# Mutating an antibody Fv against a CENP-V/GFA domain protein

The target is a CENP-V/GFA domain-containing protein from Pseudomonadota.

Target sequence: MSKIYTGGCLCGSIRFTATNPNNSHTCSCDICRKHTGAPTVVWIEFNAGNVEWTGKSGKPTTWRSSDTSSRAFCQQCGSSVGAIDDAPVIALLVGGFDDPNDADLAPEFHSFTDMQPTWWQKEVN

Starting heavy (HC) and light (LC) chains, each numbered sequentially: VH: QITLKESGPTLVKPTQTLTLTCTVSGFSVAHSHINWIRQPPGKALEWLGVIRYPGNTYYNAAFMSRLTITKDNSKNQVVLTMNNMDPVDTATYYCARALFSRSEDPKNYWGQGTLVTVSS VL: DIQMTQSPSSLSASVGDRVTITCKASQDIKDYLAWYQQKPGKAPKLLIYDASTRATGVPDRFSGSGYGTDFTFTISSLQPEDIATYFCQQYSSYPLTFGQGTKLEIK

Computed backbone of the complex, before any changes:
Amino acid sequence: MSKIYTGGCLCGSIRFTATNPNNSHTCSCDICRKHTGAPTVVWIEFNAGNVEWTGKSGKPTTWRSSDTSSRAFCQQCGSSVGAIDDAPVIALLVGGFDDPNDADLAPEFHSFTDMQPTWWQKEVN
Amino acid sequence: QITLKESGPTLVKPTQTLTLTCTVSGFSVAHSHINWIRQPPGKALEWLGVIRYPGNTYYNAAFMSRLTITKDNSKNQVVLTMNNMDPVDTATYYCARALFSRSEDPKNYWGQGTLVTVSS
Amino acid sequence: DIQMTQSPSSLSASVGDRVTITCKASQDIKDYLAWYQQKPGKAPKLLIYDASTRATGVPDRFSGSGYGTDFTFTISSLQPEDIATYFCQQYSSYPLTFGQGTKLEIK
Repeated sequence: MSKIYTGGCLCGSIRFTATNPNNSHTCSCDICRKHTGAPTVVWIEFNAGNVEWTGKSGKPTTWRSSDTSSRAFCQQCGSSVGAIDDAPVIALLVGGFDDPNDADLAPEFHSFTDMQPTWWQKEVN
Repeated sequence: QITLKESGPTLVKPTQTLTLTCTVSGFSVAHSHINWIRQPPGKALEWLGVIRYPGNTYYNAAFMSRLTITKDNSKNQVVLTMNNMDPVDTATYYCARALFSRSEDPKNYWGQGTLVTVSS
Repeated sequence: DIQMTQSPSSLSASVGDRVTITCKASQDIKDYLAWYQQKPGKAPKLLIYDASTRATGVPDRFSGSGYGTDFTFTISSLQPEDIATYFCQQYSSYPLTFGQGTKLEIK
């Protein structure tokens, strides 16, 4: 049986289960940075049929950010959750996972690295 | 105005490599997923693969040993390369943008298709 | 891979008839199903997506229903311009797969 991943928004109104993660990657494009406020984010992709919305609010609210991306968020607390209009792919943000430490969630490649802040990944103490 | 247009040879000999180019106008391939789909005469549609906007690809397993999809964002073009063509590969080849969205109308656009005949 | 089985393979009906086409998925695809119309020499045209939602500009006589594995496409009152081949397509997972098609003729 495939491992079942769980997660959701900060307030719990949006929850999901997902199986068979693939194509984990970072994205540093300006849309990702501006929508999340993070200098980079990690996306985990799933076949759309492998994602279930299990919370009281059902599916998250979406906002179309581009021809290929409709950003999913919790209307109650504002948490970014994913991008869900790229069928047959649903992409979920690693930050919404209950346990983000599984190796299958680790990024396999980086996208839009030319748009990263130039100081990003500097070592700090 | 949104268009996708397939171009390349219409006749290919068995064992040769097919190269088809999808030229896109009205939207950017840098921010889109482009599918290749074929239809043998009188038969069902077959999905070949997709190049997704970050550059990653998914292929139909039946073709993946001889199929490559690449793109050039600066030319707004997507390229299908298919090695070792056989007469059974005779079909109309389409490039398409398909997006299914529950929050807005799907942006489902197909090229006109190009018939590729594989014969000696 | 998810197989899509369509029935019937061909169908003749009169103008004004109700036409029903079915599509069965080999595994649960929820409502990730589309219906296309294809006229000879043309690319497919999307009619229905998410199993039951009509695409913009598609007449009310076209409808879809179903969830899971069993799906139905209906033309409530057949018109002469509806002569075409109709396909279902799943988009629950890659590879995308299509039904074999139903050829609809007016008798």

All structures and binding effects here are computed predictions, not measurements.

## Round 1: HC Ser101 to Thr, LC Ser92 to Ala

What is the likely effect of these two small mutations?

Result: A predicted gain in binding, and this becomes the baseline. In CDR-H3, HC Thr101 keeps serine's hydrogen bond to target Arg64 and, with an extra methyl group, also packs against target Arg64 and Asp85. In CDR-L3, LC Ala92 retains the backbone hydrogen bonds to target Ala48 and Gly49, which need no hydroxyl. The added packing may help, but neither mutation is tested alone.

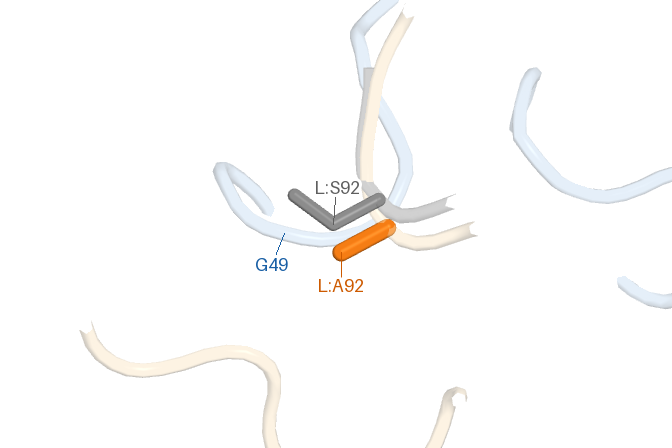
LC Ser92 to Ala near target Gly49, with the old side chain gray, the new one orange and the target blue. Here and below, any dashes link polar atoms that lie close in one sampled model; only those that persist from model to model count as bonds in the text.

## Round 2: HC Phe100 to Arg, HC Arg102 to Glu

Could these CDR-H3 mutations weaken the interaction?

Result: Unlikely; predicted binding stays similar, and the baseline stands. HC Arg100 replaces a glancing contact with a salt bridge to target Asp86, but sits near the positive target Arg64. HC Glu102 removes a like-charge pairing with target Lys59 and hydrogen-bonds to target Thr62. Meanwhile, HC Glu104 loses its salt bridge to target Arg64, so gains and losses may cancel.

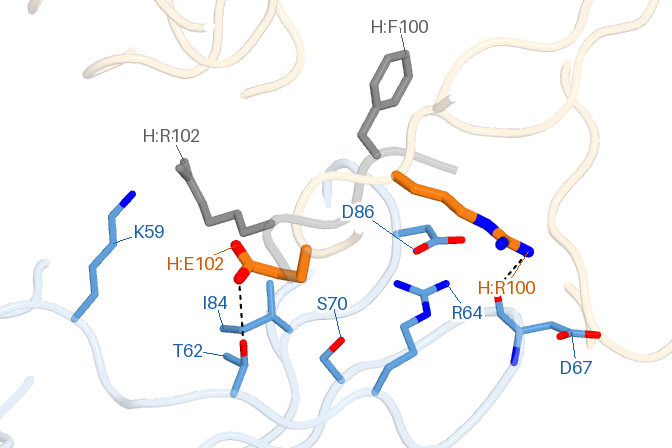
HC Phe100 to Arg and Arg102 to Glu among target Lys59, Thr62, Arg64 and Asp86.

## Round 3: HC Arg102 to Glu, LC Asp31 to Glu, LC Tyr94 to Phe

How does this variant bind compared with the baseline?

Result: It is predicted to bind more tightly, and all three mutations carry forward. HC Glu102 makes no lasting contact, but no longer presents a positive charge to target Lys59, with which LC Glu31 preserves a salt bridge. LC Phe94 extends its packing from target Pro88 to Val89 and gains a backbone hydrogen bond to target Asn47. Charge relief and nonpolar packing may both contribute.

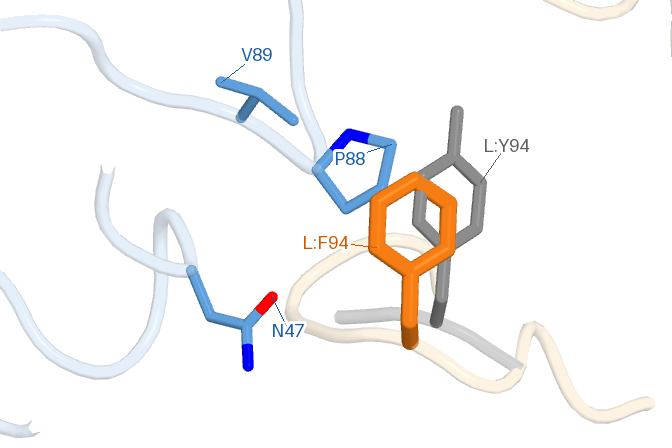
LC Tyr94 to Phe beside target Asn47, Pro88 and Val89.

## Round 4: HC Arg52 to Leu, LC Ala92 to Tyr

What does this pair do to predicted affinity?

Result: It sharply lowers predicted affinity, so the baseline stays. In the baseline, HC Arg52 in CDR-H2 forms a salt bridge with target Asp86, and LC Ala92 lies against the target backbone. Leucine cannot form that bridge, and tyrosine may crowd the backbone. These are only inferences, since the variant cannot be placed reliably on the target.

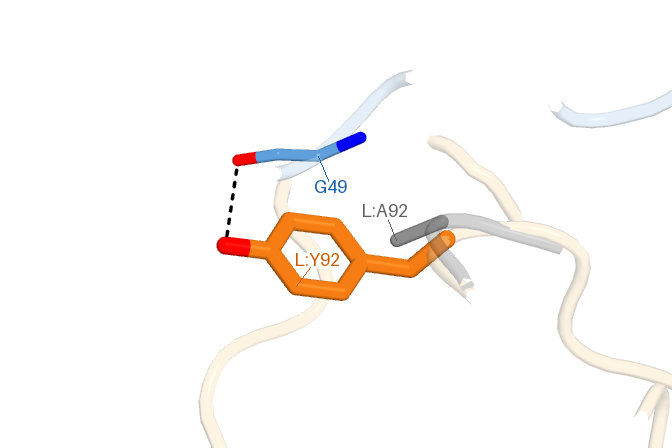
LC Ala92 to Tyr near target Gly49.

## Round 5: HC His33 to Lys, HC Leu99 to Phe

Would you keep this variant or drop it?

Result: Either way; modelled binding hardly shifts, and the baseline is unchanged. In CDR-H1, HC Lys33 rests against target Asp86 without histidine's hydrogen bond. HC Phe99 reaches target Asp67 as well as Thr68, perhaps offsetting that loss.

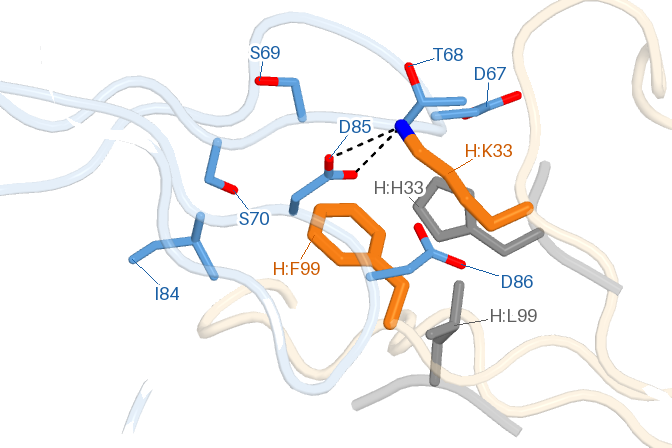
HC His33 to Lys and Leu99 to Phe near target Asp67, Thr68 and Asp86.

## Round 6: HC His33 to Asn, HC Asn108 to Ala

What effect are these mutations likely to have?

Result: Binding is predicted to improve, making this the new baseline. The amide of HC Asn33 preserves the hydrogen bond to target Asp86, while HC position 108 has no stable target contact before or after. Elsewhere, HC Arg52 gains a salt bridge to target Asp85, and HC Glu102 settles against target Thr62 and Ile84. The benefit may therefore be indirect.

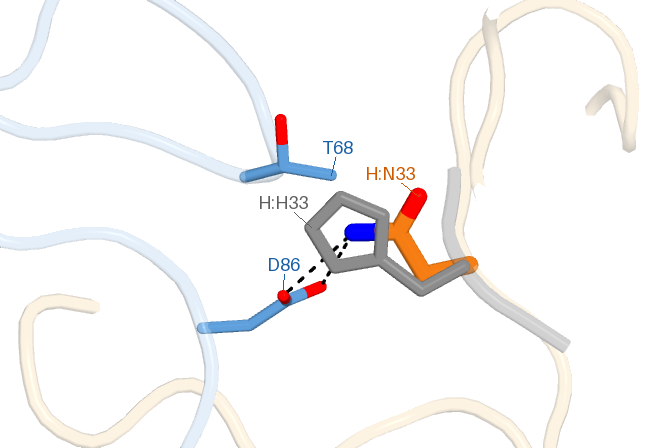
HC His33 to Asn beside target Thr68 and Asp86.

## Round 7: HC Tyr53 to Ile, LC Ser93 to Ile

Could two isoleucines weaken the interaction?

Result: Unlikely; binding is expected to stay similar, and neither is adopted. HC position 53 only grazes target Thr68 with either side chain, and LC position 93 still lies against target Asn47. Neither isoleucine appears to find a new nonpolar partner.

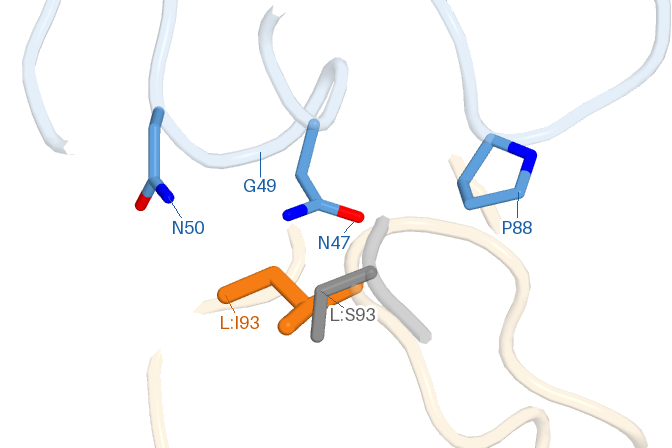
LC Ser93 to Ile near target Asn47, Gly49, Asn50 and Pro88.

## Round 8: HC Arg52 to Leu, HC Ala98 to Ser, LC Glu31 to Ala

How does this variant compare with the baseline?

Result: It is predicted to bind far more weakly and is discarded. Two salt bridges disappear: HC Arg52 with target Asp85, and LC Glu31 with target Lys59. HC Ser98 touches target Asp86 as alanine does, but HC Asn33 loses its hydrogen bond there. Lost charge pairing is a plausible cause, though the blame cannot be divided.

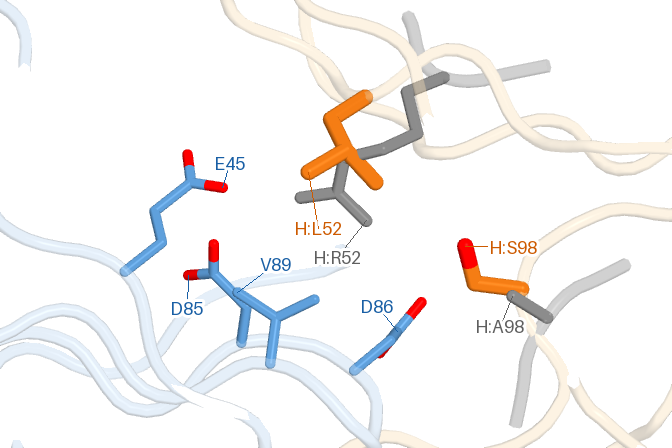
HC Arg52 to Leu and Ala98 to Ser near target Glu45, Asp85, Asp86 and Val89.

## Round 9: HC Asn33 to Asp, HC Leu99 to Phe

What happens to modelled affinity with this pair?

Result: Computed affinity falls steeply, and the baseline holds. HC Asp33 replaces a hydrogen-bond donor with a negative charge beside target Asp86. HC Phe99 loses leucine's backbone hydrogen bond to target Ala87. Because that phenylalanine is tolerated in round 5, albeit in another background, repulsion is the likelier suspect.

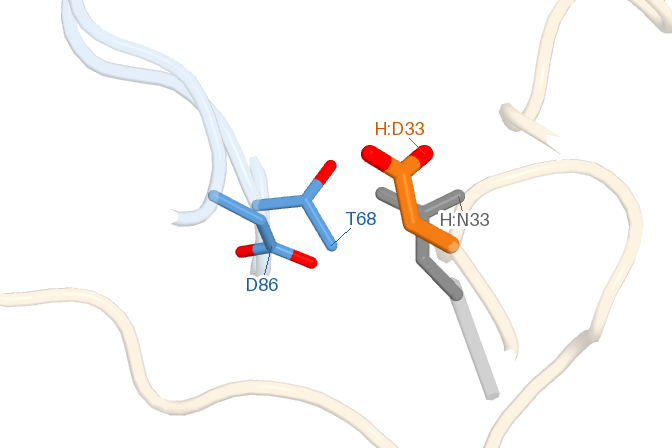
HC Asn33 to Asp beside target Thr68 and Asp86.

## Round 10: HC Glu104 to Arg, LC Ala92 to Ile

Should this variant be kept or dropped?

Result: Drop it; predicted binding suffers. HC Glu104 brushes target Arg64, whereas arginine finds no steady partner. LC Ile92 keeps its backbone bonds and adds packing against target Ala48 and Gly49, but LC Lys30 loses its hydrogen bond to that glycine. Either the charge reversal or the added bulk could be responsible.

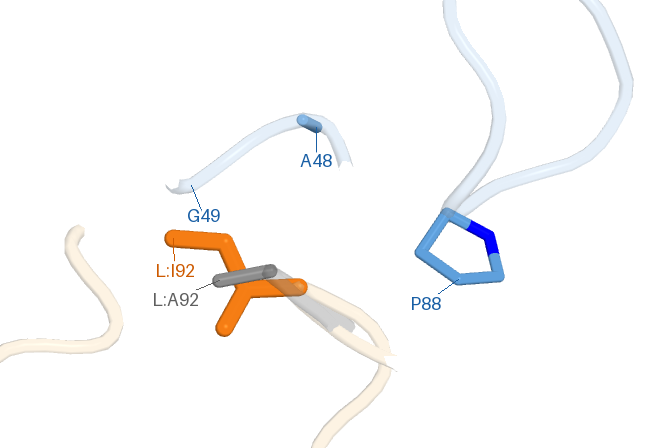
LC Ala92 to Ile near target Ala48, Gly49 and Pro88.

## Round 11: HC Asn33 to Tyr, HC Arg52 to Trp

What is the likely effect of two aromatic side chains here?

Result: A loss in binding is predicted, so the baseline remains. HC Tyr33 lies against target Asp85, Asp86 and Val89 but gives up the hydrogen bond to target Asp86. HC Trp52 loses the salt bridge to target Asp85. Aromatic packing seems a poor substitute for polar partners at these carboxylates, even though HC Arg97 gains a bridge to target Asp86.

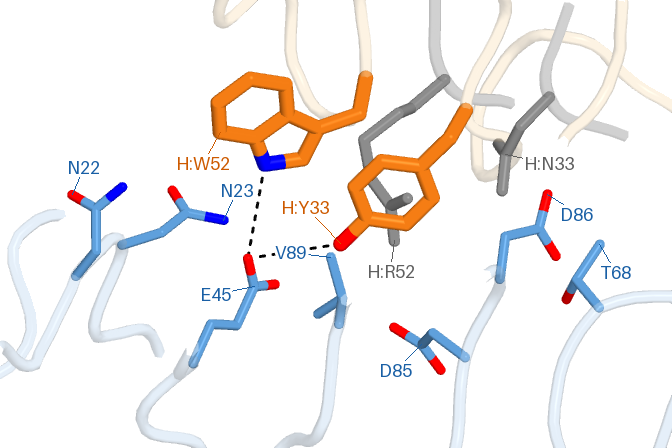
HC Asn33 to Tyr and Arg52 to Trp among target Glu45, Asp85, Asp86 and Val89.

## Round 12: LC Tyr32 to Gln, LC Leu96 to Phe

Could these mutations weaken the interaction?

Result: Yes, they are predicted to weaken it greatly, and both are dropped. In CDR-L1, LC Gln32 loses the ring's packing against target Ala48. LC Phe96 touches target Ala87 as well as Pro88, but LC Ala92 loses its bonds to target Ala48 and Gly49, and LC Lys30 its bond to the latter. The pair may shift the light chain away from this stretch of backbone.

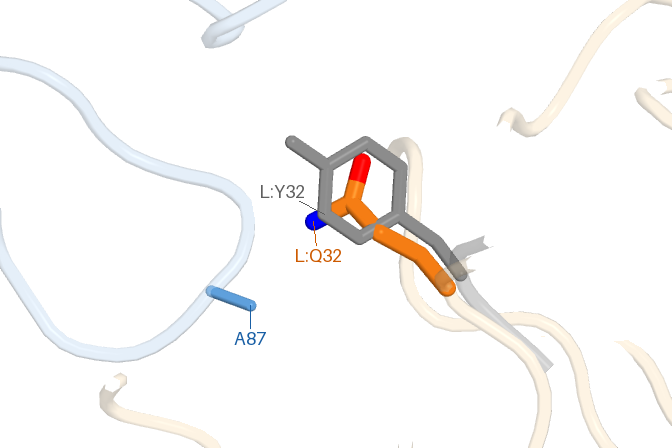
LC Tyr32 to Gln near target Ala87, with the old binder laid onto the new pose.

## Round 13: HC Tyr53 to Arg, LC Ser93 to Thr

How does this variant bind relative to the baseline?

Result: It is modelled to bind more weakly and is set aside. HC Arg53, like tyrosine, only skims the target, while LC Thr93 adds a hydrogen bond to target Asn47. The contacts do not explain the decline.

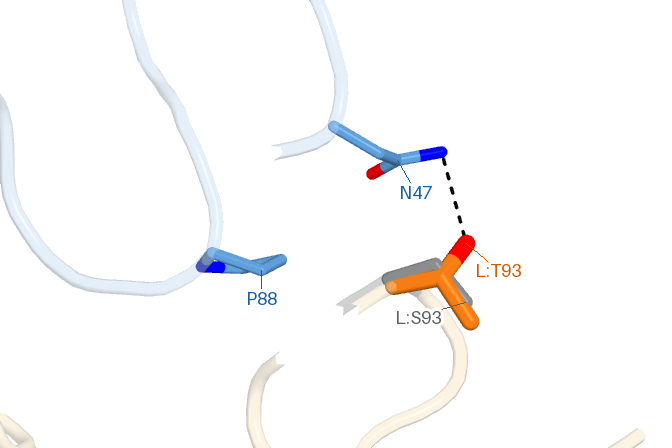
LC Ser93 to Thr beside target Asn47 and Pro88.

## Round 14: HC Ser103 to Gly, LC Phe94 to Tyr

What do these mutations do to computed affinity?

Result: Nothing meaningful; predicted affinity holds steady, as does the baseline. HC Gly103 gives up only a faint contact with target Arg64. LC Tyr94 loses packing against target Val89 but keeps the backbone bond to target Asn47. This cautions against crediting round 3 to phenylalanine alone.

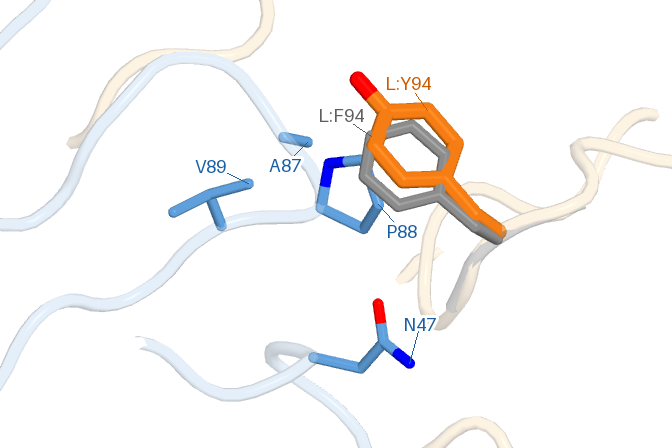
LC Phe94 to Tyr near target Asn47, Ala87, Pro88 and Val89.

## The final design

The round 6 design is the best overall, predicted to bind far better than the start. It combines the mutations of rounds 1, 3 and 6.

Final sequences: VH: QITLKESGPTLVKPTQTLTLTCTVSGFSVAHSNINWIRQPPGKALEWLGVIRYPGNTYYNAAFMSRLTITKDNSKNQVVLTMNNMDPVDTATYYCARALFTESEDPKAYWGQGTLVTVSS VL: DIQMTQSPSSLSASVGDRVTITCKASQDIKEYLAWYQQKPGKAPKLLIYDASTRATGVPDRFSGSGYGTDFTFTISSLQPEDIATYFCQQYASFPLTFGQGTKLEIK

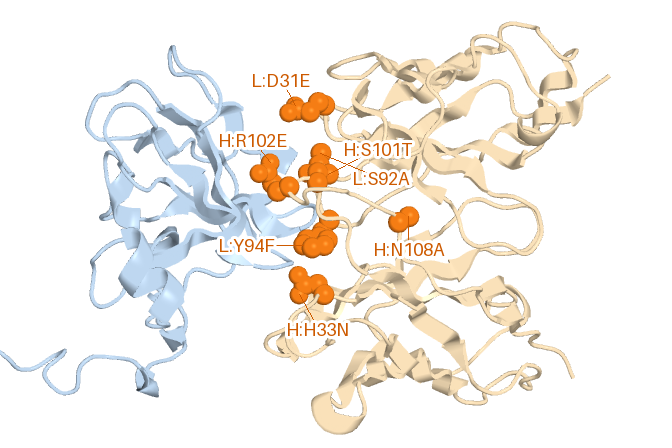
The final complex, with the target pale blue, the binder pale orange and side chains that differ from the start as orange spheres.

## What this target wants

The predictions favor polar partners for target Asp85 and Asp86: arginine at HC 52 and a compact hydrogen-bond donor such as asparagine at HC 33. In CDR-H3, the favored design has HC Leu99 bonding to the backbone of target Ala87, the HC Phe100 ring packing broadly, and glutamate rather than arginine at HC 102.

On the light chain, they favor a small residue at LC 92 against target Ala48 and Gly49, an aromatic at LC 32, and nonpolar surfaces at LC 94 and 96 around target Pro88. LC Lys30 and Glu31 supply opposite charges for target Glu52 and Lys59.

Variants fare worse in the predictions when they remove HC Arg52, put an acid at HC 33, add bulk at LC 92, or disrupt the backbone bonds to target Ala48 and Gly49. Because every round combines mutations, each preference remains an inference.